Substitutions in a minibinder against a Capnocytophaga DUF306 protein

A methionine on a β-strand, with small glycine and alanine residues nearby, is the most distinctive feature of this site. The target is a DUF306 domain-containing protein from an unclassified Capnocytophaga, possibly a single domain of it, and the binder has 66 residues. All structures and binding effects described here are computed predictions, not experimental measurements.

Target sequence: MEILNQNIMKFKLFVLMLGMTLMQSCGNQLSKTSEEVLNGHWEATQIKGNAISDKVTPPTLDIDIEDHKISGNDSCNGYMGAIQKITDKDFLLGGVAGTLMYCEHIEVADAFNQALKEVATYKVEEGELHLFSQQGEKLLSFKKNDKQ

Starting binder sequence: GPDFVFRSDKPPFPLDDGENNPMQLSDDTSFEAYVKDGKIVEVTYYEGDEPVRSAEPDEDGIIELR

Predicted structure:
Amino acid sequence: MEILNQNIMKFKLFVLMLGMTLMQSCGNQLSKTSEEVLNGHWEATQIKGNAISDKVTPPTLDIDIEDHKISGNDSCNGYMGAIQKITDKDFLLGGVAGTLMYCEHIEVADAFNQALKEVATYKVEEGELHLFSQQGEKLLSFKKNDKQ
Amino acid sequence: GPDFVFRSDKPPFPLDDGENNPMQLSDDTSFEAYVKDGKIVEVTYYEGDEPVRSAEPDEDGIIELR
């Protein structure tokens, strides 16, 4: 009775541990395809659904997956950020640092920076990059710039 | 400290030669890059006015502050 119960217990624990490890092996990766599409230079087209005034230089976003960083200009100041986590769906930043100059249309830079700090996920669609909050709000849209 | 990576020969945006390349991270924290001949030769992390940590490029030109 005891010997049989011990063998059944060991088998159930083994199956449970195998099931847990198998379930943990899925899904939190960045594909080579997504890396190739994301890497490079992007030019902003919208901030929280609003088109960017043609009187300002659009904000830019350079993505460097190898160095786990972003950089660019927010229309006024240079900035950089560390990528904390990036997968085929997630885009989490660790922090964003930049210069502190004033310019005539600083409200665009302020809106871009506020949106950038809320980013949690992304989608890429035919040369367009869209960044979203954790709640699914579209924060920023970009087009791939063929000229660097 | 924050996990930022700099490359000596690849600044994140145009920087000026010399010591005055501050980059604000938060109200109380910042980086300052020292640039010579267009290359970053040192980055210092500050809390307020206090230099907390500095790094220079390694043999591959990589500057890590942790």
């Amino acid at each position: 009775m005891e010997i049989l119960n011990q063998n059944i217990m060991k088998f159930k624990l083994f199956v449970l541990m195998l099931g847990m490890t198998l379930m943990q092996s899925c899904g939190n990766q960045l594909s080579k395809t997504s890396e190739e599409v994301l890497n490079g230079h992007w030019e902003a087209t919208q901030i929280k659904g609003n088109a960017i005034s043609d009187k300002v230089t659009p904000p830019t976003l350079d993505i460097d997956i190898e160095d786990h960083k972003i950089s660019g200009n927010d229309s006024c100041n240079g900035y950089m950020g560390a990528i904390q986590k990036i997968t085929d769906k997630d885009f989490l930043l660790g922090g964003v640092a930049g210069t502190l100059m004033y310019c005539e249309h600083i409200e665009v830079a302020d809106a871009f920076n506020q949106a950038l700090k809320e980013v949690a996920t992304y989608k890429v669609e035919e040369g367009e990059l869209h960044l979203f909050s954790q709640q699914g709000e579209k924060l920023l849209s970009f087009k791939k710039n063929d000229k660097q | 400290g924050p996990d930022f990576v700099f490359r000596s020969d690849k600044p994140p945006f145009p920087l000026d030669d010399g010591e005055n390349n501050p980059m604000q991270l938060s109200d109380d924290t910042s980086f300052e890059a020292y640039v010579k001949d267009g290359k970053i030769v040192e980055v210092t992390y500050y809390e307020g006015d206090e230099p907390v940590r500095s790094a220079e490029p390694d043999e591959d030109g990589i500057i890590e502050l942790r």

In the starting model, binder Phe4 and Phe6 on the first strand and Pro12 in the following loop surround target Met80. Binder Phe13 rests against target Gly78, Tyr79 and Thr99. The binder's second strand follows the target loop from Gly95 to Leu100, while binder Arg7 and Lys10 form salt bridges with target Asp67 and Asp64, respectively. Every substitution below is in the binder, and each design is made from the running best, initially this one.

1. Once the Val5→Ile/Gln24→Glu/Leu25→Phe variant is modelled, the binder is predicted to hold the target more loosely. Val5, on the first strand, only grazes target Lys69 and Met80. On the second strand, Gln24 shares a backbone hydrogen bond with target Gly98 and touches Leu100, while Leu25 covers target Gly95, Val96 and Ala97. A rigid phenyl ring may fit this loop less well than leucine, but the variant cannot be placed reliably, so its contacts are unknown. The starting design stays.

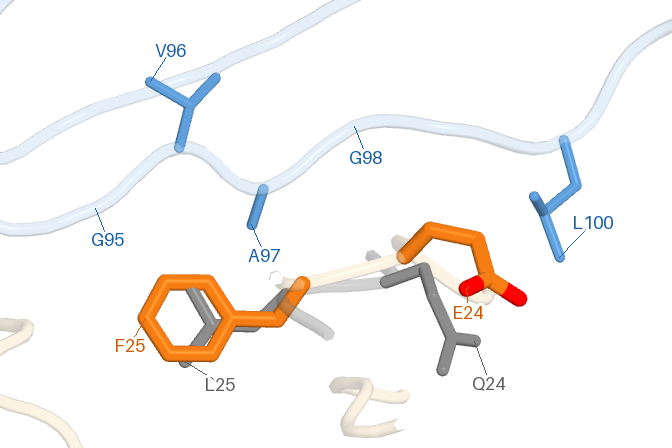
Gln24→Glu and Leu25→Phe beside target Gly95 to Gly98 and Leu100, with old side chains in gray, new ones in orange and target residues in blue. In every panel, a dashed line is a polar contact in that particular model; the description keeps to bonds found in a majority of the models.

2. For Pro12→Glu/Leu25→Tyr/Phe31→Arg, the predicted direction of binding is sharply downward. Pro12 lies against target Met80, and its backbone hydrogen-bonds to target Ser71. Leu25 and the third-strand Phe31 both meet target Ala97. Bringing charged or polar groups to these nonpolar contacts plausibly costs hydrophobic burial, although no dependable pose emerges to show it. The variant is dropped.

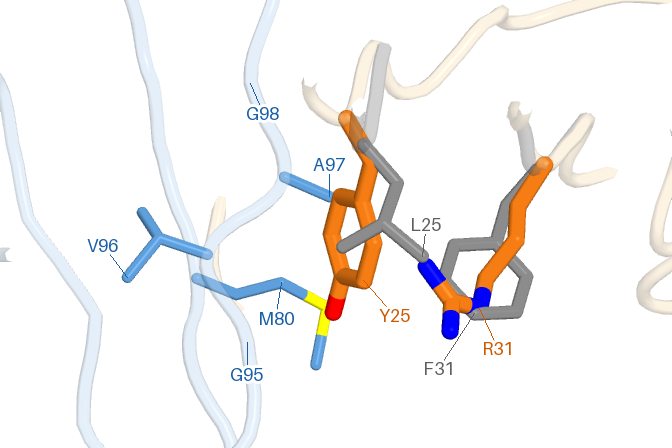
Leu25→Tyr and Phe31→Arg, laid onto the earlier pose, near target Met80 and Gly95 to Gly98.

3. With the running best as the baseline, Arg7→Ser/Met23→Pro/Ile62→Thr greatly lowers predicted affinity. Serine cannot replace the salt bridge from first-strand Arg7 to target Asp67. Proline may distort the second strand where Met23 meets target Gly98. Ile62, on the sixth strand, has no lasting target contact. The variant's placement is uncertain, so these explanations remain inferences, and nothing is carried forward.

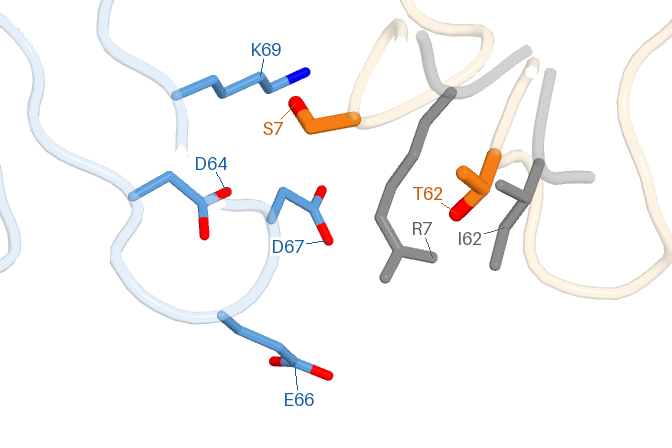
Arg7→Ser and Ile62→Thr, laid onto the earlier pose, with target Asp64, Glu66, Asp67 and Lys69.

4. With Phe4→Tyr/Arg7→Lys/Asn20→Pro in place, the binder is predicted to bind more tightly. Tyr4 keeps the ring's contacts with target Met80, Gly81 and Gly95, and adds a hydrogen bond to the Gly95 backbone. Glycine leaves its main chain accessible, which suits a flat ring tipped with a hydroxyl. Lys7 retains the salt bridge to target Asp67 but not arginine's additional packing, and loop position 20 stays clear of the target. The new hydrogen bond is an attractive explanation, though it is not tested alone. All three substitutions enter the running best.

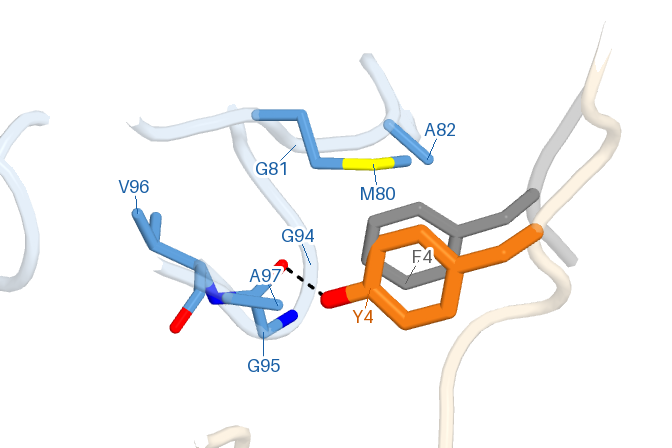
Phe4→Tyr among target Met80, Gly81, Ala82 and Gly94 to Ala97.

5. For Asp3→Arg/Lys10→Glu/Gly61→Asp, computed binding moves steeply downward. All three positions are in loops. Asp3 only brushes target Ala82, and neither Lys10 nor Gly61 holds a stable target contact in the running best. The old contacts do not explain the loss, and the variant has no reliable pose. It is set aside.

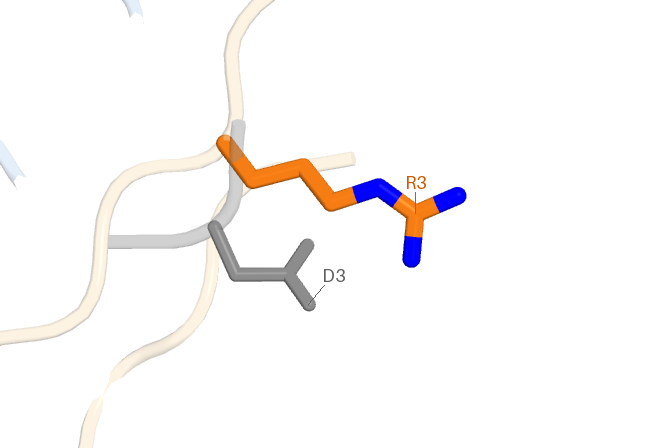
Asp3→Arg, with no target residue near enough to be drawn.

6. Relative to the running best, Tyr4→Phe/Lys7→Arg/Met23→Phe lowers predicted affinity by a wide margin. Phe4 keeps its packing and extends it to target Val96 and Ala97, but has no hydroxyl for Gly95. Arg7 still pairs with target Asp67, and Phe23 reaches target Met80 and Ala97 as well as Gly98. A hydrogen bond from the backbone of binder Val5 to target Lys69 disappears. Broader nonpolar contact thus does not ensure a better design, and the lost polar bonds may matter more. The running best is unchanged.

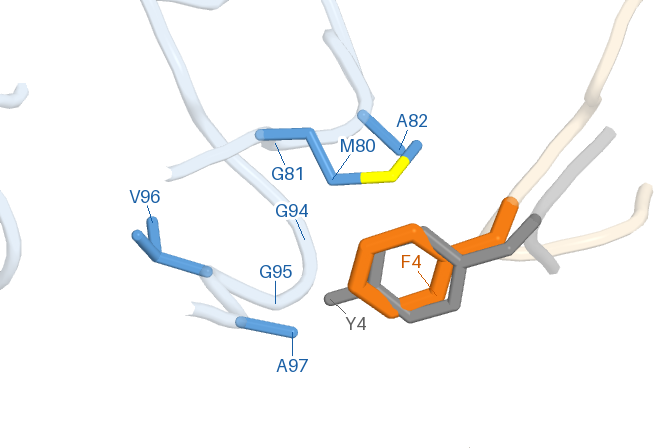
Tyr4→Phe beside target Met80 to Ala82 and Gly94 to Ala97.

7. Once Val5→Glu/Gln24→Met/Leu25→Ile is introduced, the binder is expected to bind much more loosely. Glutamate puts a negative charge on the first strand, near a target region that includes acidic residues. Isoleucine branches closer to the backbone than leucine and may cover target Gly95 to Ala97 less well. Without a trustworthy pose, the fate of the bond from position 24 to target Gly98 is unknown. None of these is kept.

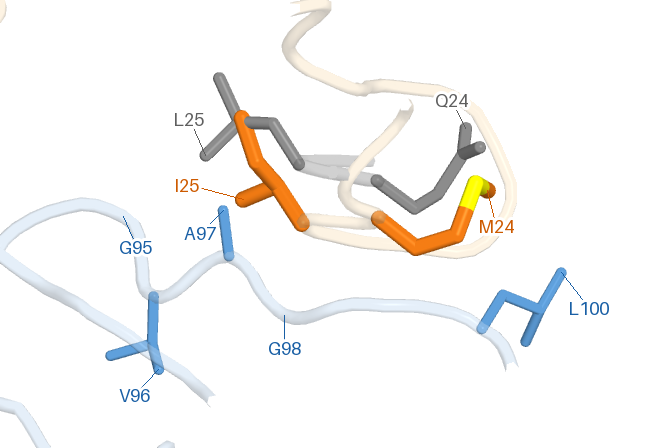
Gln24→Met and Leu25→Ile alongside target Gly95 to Gly98 and Leu100.

8. For Pro2→Arg/Tyr4→Phe/Gln24→Pro, the predicted trend in binding is strongly downward. Pro2, in the N-terminal loop, has no persistent target contact, and Phe4 again lacks the hydroxyl that reaches target Gly95. Proline has no amide hydrogen and fits strands poorly, so at position 24 it could upset the backbone pairing with target Gly98. The model cannot settle on a placement, and the variant is discarded.

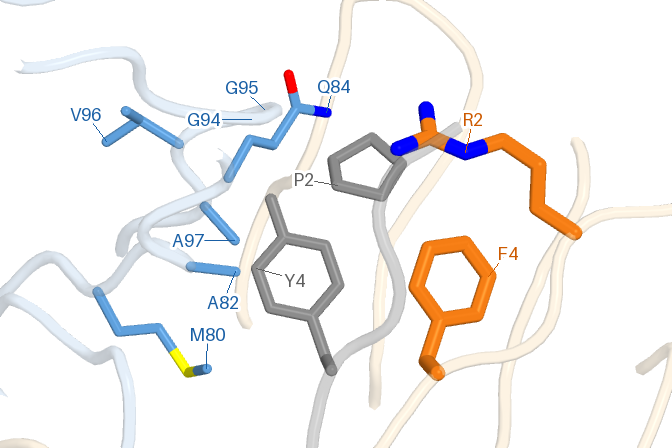
Tyr4→Phe and Pro2→Arg, laid onto the earlier pose, near target Met80, Ala82, Gln84 and Gly94 to Ala97.

9. Against the running best, Tyr4→Asn/Val5→Asp/Gln24→Val lowers predicted affinity. Asn4 still hydrogen-bonds to the target Gly95 backbone but no longer meets Met80 or Gly81, suggesting that the bond needs a ring to go with it. Asp5 loses the bond to target Lys69 and only skims Ala82. Val24 preserves the contacts with target Gly98 and Leu100. The pose shifts: binder Ser26 gains a backbone pairing with target Val96, while binder Lys7 loses its salt bridge and binder Pro12 its hydrogen bond. The running best stands.

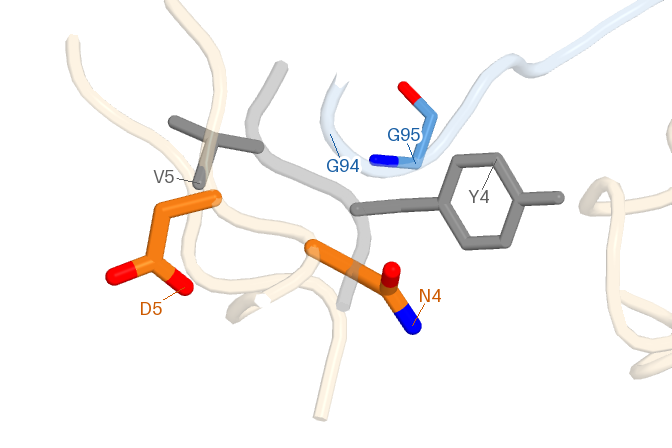
Tyr4→Asn and Val5→Asp near target Gly94 and Gly95, with the old binder laid onto the new pose.

10. With Pro2→Glu/Lys7→Ala/Met23→Lys in place, the binder is modelled as binding far more loosely. Alanine removes the charge that pairs with target Asp67, and lysine brings a charge to where Met23 lies against target Gly98. Either could be costly, whereas Pro2 has no regular contact to lose. The variant's position on the target is unresolved, and it is not retained.

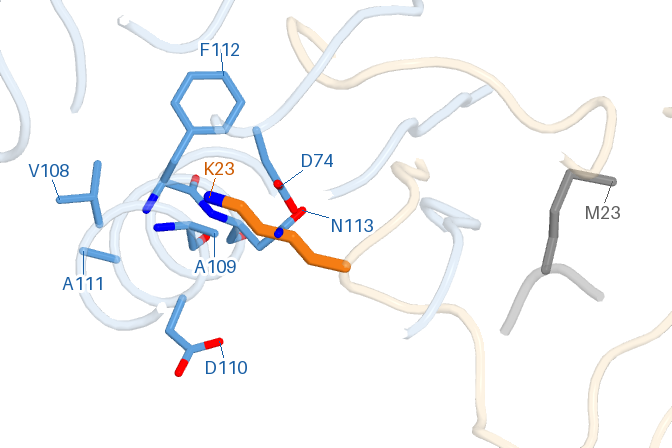
Met23→Lys, laid onto the earlier pose, with target Asp74 and Val108 to Asn113 drawn.

11. For Tyr4→His/Val5→Asp/Phe13→Val, predicted binding turns sharply downward. In the running best, the loop residue Phe13 spans target Gly78, Tyr79, Met80 and Thr99, a patch that valine is probably too small to cover. Histidine offers a smaller, more polar ring at position 4, and aspartate is a poor strand former at position 5. No credible pose is available to separate these effects, and the variant is dropped.

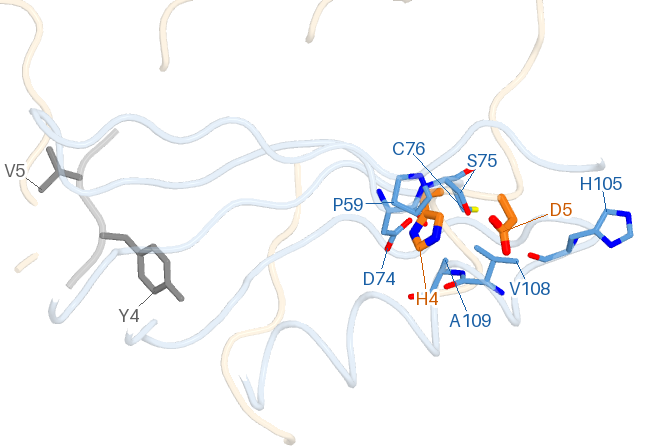
Tyr4→His and Val5→Asp, laid onto the earlier pose, with target Pro59, Asp74 to Cys76, His105, Val108 and Ala109 drawn.

12. With the running best as the baseline, Pro2→Lys/Lys7→Ser/Asp16→Pro reduces computed affinity. Lys2 gains a contact with target Gln84, but Ser7 gives up the Asp67 salt bridge and only grazes target Lys69. Binder Val5 also loses its hydrogen bond to Lys69, and loop position 16 remains away from the target. As in designs 3 and 10, removing the positive charge at position 7 accompanies a predicted loss. These substitutions are left behind.

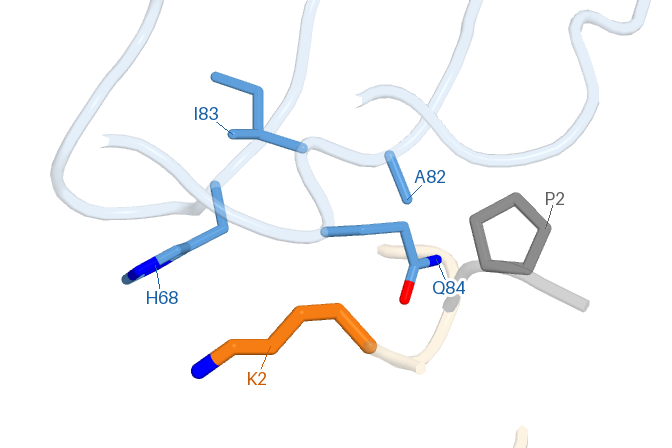
Pro2→Lys near target His68 and Ala82 to Gln84, with the old binder laid onto the new pose.

13. Once the Tyr4→Val/Gln24→His/Leu25→Phe variant is modelled, the binder is predicted to bind more loosely. Val4 touches target Met80 and Gly81 but loses Gly95 entirely, and Phe25 keeps only target Ala97. His24 maintains the Gly98 bond and Leu100 contact, as valine did. Binder Ser26 gains hydrogen bonds to target Val96 and Lys117, but the polar links of binder Val5, Lys7 and Pro12 are lost. The binder appears to trade its hold on one side of the site for the other. The running best is kept.

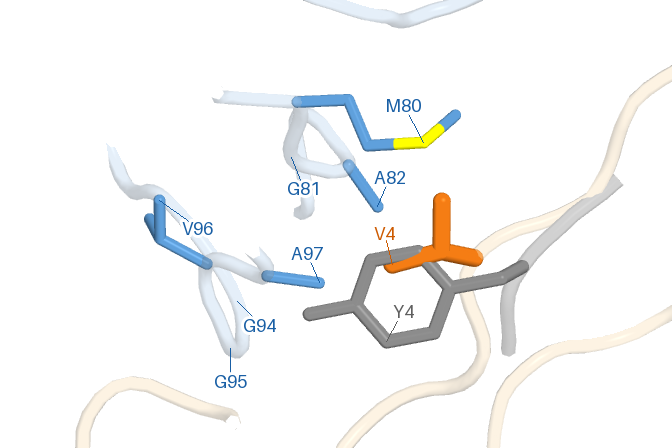
Tyr4→Val beside target Met80 to Ala82 and Gly94 to Ala97.

14. For Pro2→His/Asp3→Phe/Pro12→Glu, the expected direction of binding is steeply downward. Positions 2 and 3 have little contact to lose, whereas Pro12 rests against target Met80 and hydrogen-bonds to Ser71. Glutamate, also present here in design 2, may loosen the loop and place a charge beside the methionine. Neither variant yields a secure pose or isolates that substitution, and this one is also discarded.

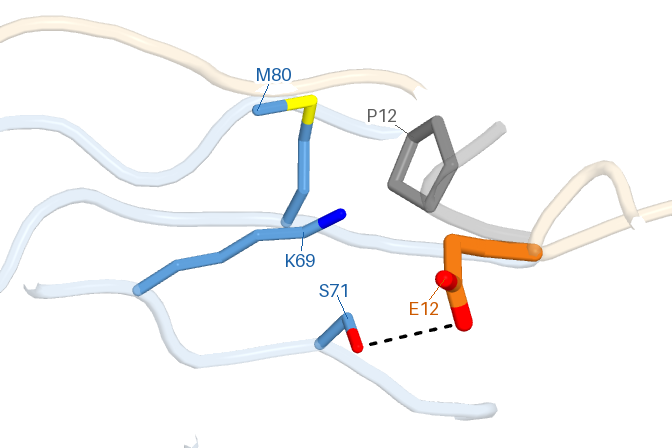
Pro12→Glu near target Lys69, Ser71 and Met80.

15. Relative to the running best, Asp3→Arg/Lys10→Glu/Asp17→Glu greatly raises predicted affinity. Arg3 lightly touches target Asp67 as well as Ala82, while the loop residues Glu10 and Glu17 make no lasting target contact. The main changes lie elsewhere. Binder Lys7 adds a salt bridge to target Asp64, and binder Val5 settles against target Asp67 and Lys69, although Val5 and Pro12 lose their backbone hydrogen bonds. The altered charges may help seat the first strand against the acidic patch. Design 5 shares two of these substitutions, so the contrast points to harm from Gly61→Asp, help from Asp17→Glu, or both. All three substitutions join the running best.

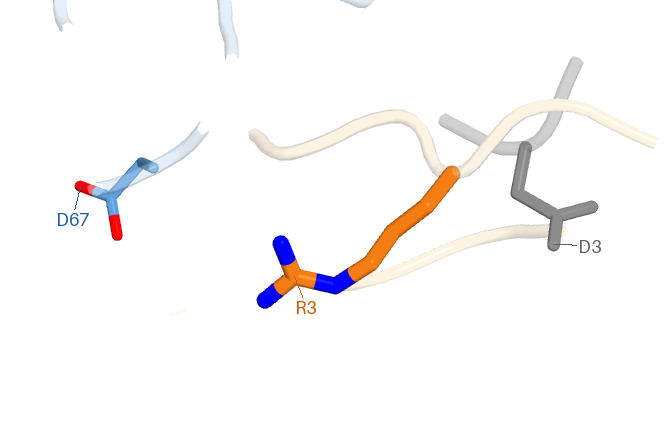
Asp3→Arg near target Asp67.

16. With Val5→Met/Met23→Leu/Phe31→Met in place, the binder is predicted to bind much more loosely. In the running best, Val5 fits against target Asp67 and Lys69, Met23 against target Ala97 and Gly98, and Phe31 against Ala97. The replacements are all hydrophobic, which suggests that shape matters as well as polarity. The variant cannot be positioned with confidence, and it is not carried forward.

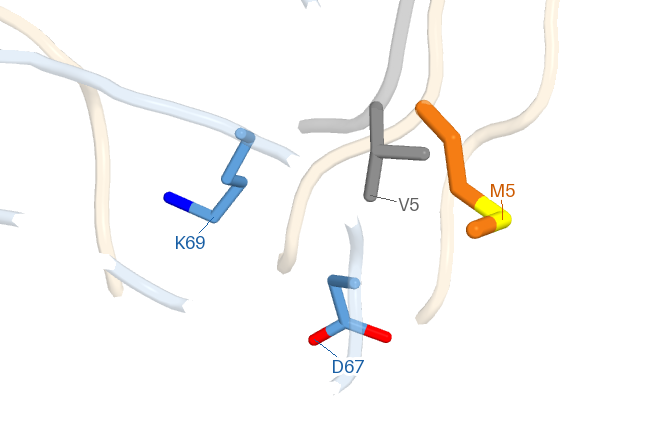
Val5→Met, laid onto the earlier pose, beside target Asp67 and Lys69.

The best design overall is design 15, which carries Asp3→Arg/Phe4→Tyr/Arg7→Lys/Lys10→Glu/Asn20→Pro together with Asp17→Glu. It is predicted to bind far better than the starting design, and its interface is modelled with confidence.

Final binder sequence: GPRYVFKSDEPPFPLDEGEPNPMQLSDDTSFEAYVKDGKIVEVTYYEGDEPVRSAEPDEDGIIELR

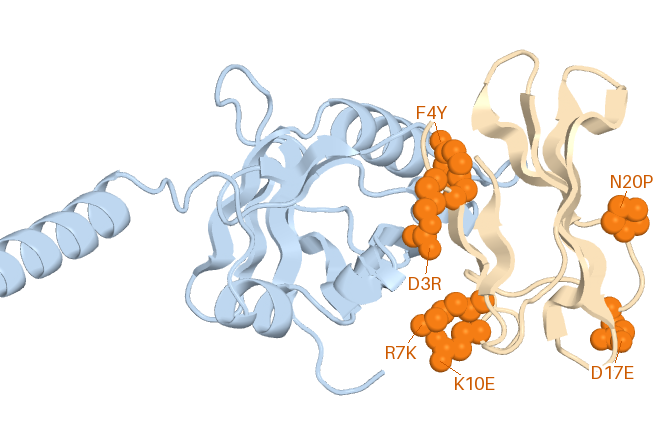
The whole final complex, with the target in pale blue, the binder in pale orange and side chains that differ from the start as orange spheres.

The predictions favor a binder that surrounds target Met80 with nonpolar rings: Tyr4, Phe6 and Pro12, with Phe13 on the neighboring Gly78, Tyr79 and Thr99. Tyrosine suits position 4 because it both covers this surface and hydrogen-bonds to the target Gly95 backbone. At target Asp64 and Asp67, the models prefer a positive side chain at binder position 7, with a compact valine at position 5. Along the target's Gly95 to Leu100 loop, they favor Met23, Leu25 and Phe31, together with a backbone at position 24 that can pair with Gly98.

The predictions disfavor small or uncharged residues at position 7, loss of the tyrosine at position 4, acids at positions 5 and 12, aromatics at position 25, and proline in the second strand. Because every design changes several residues at once, these preferences are inferred from combinations.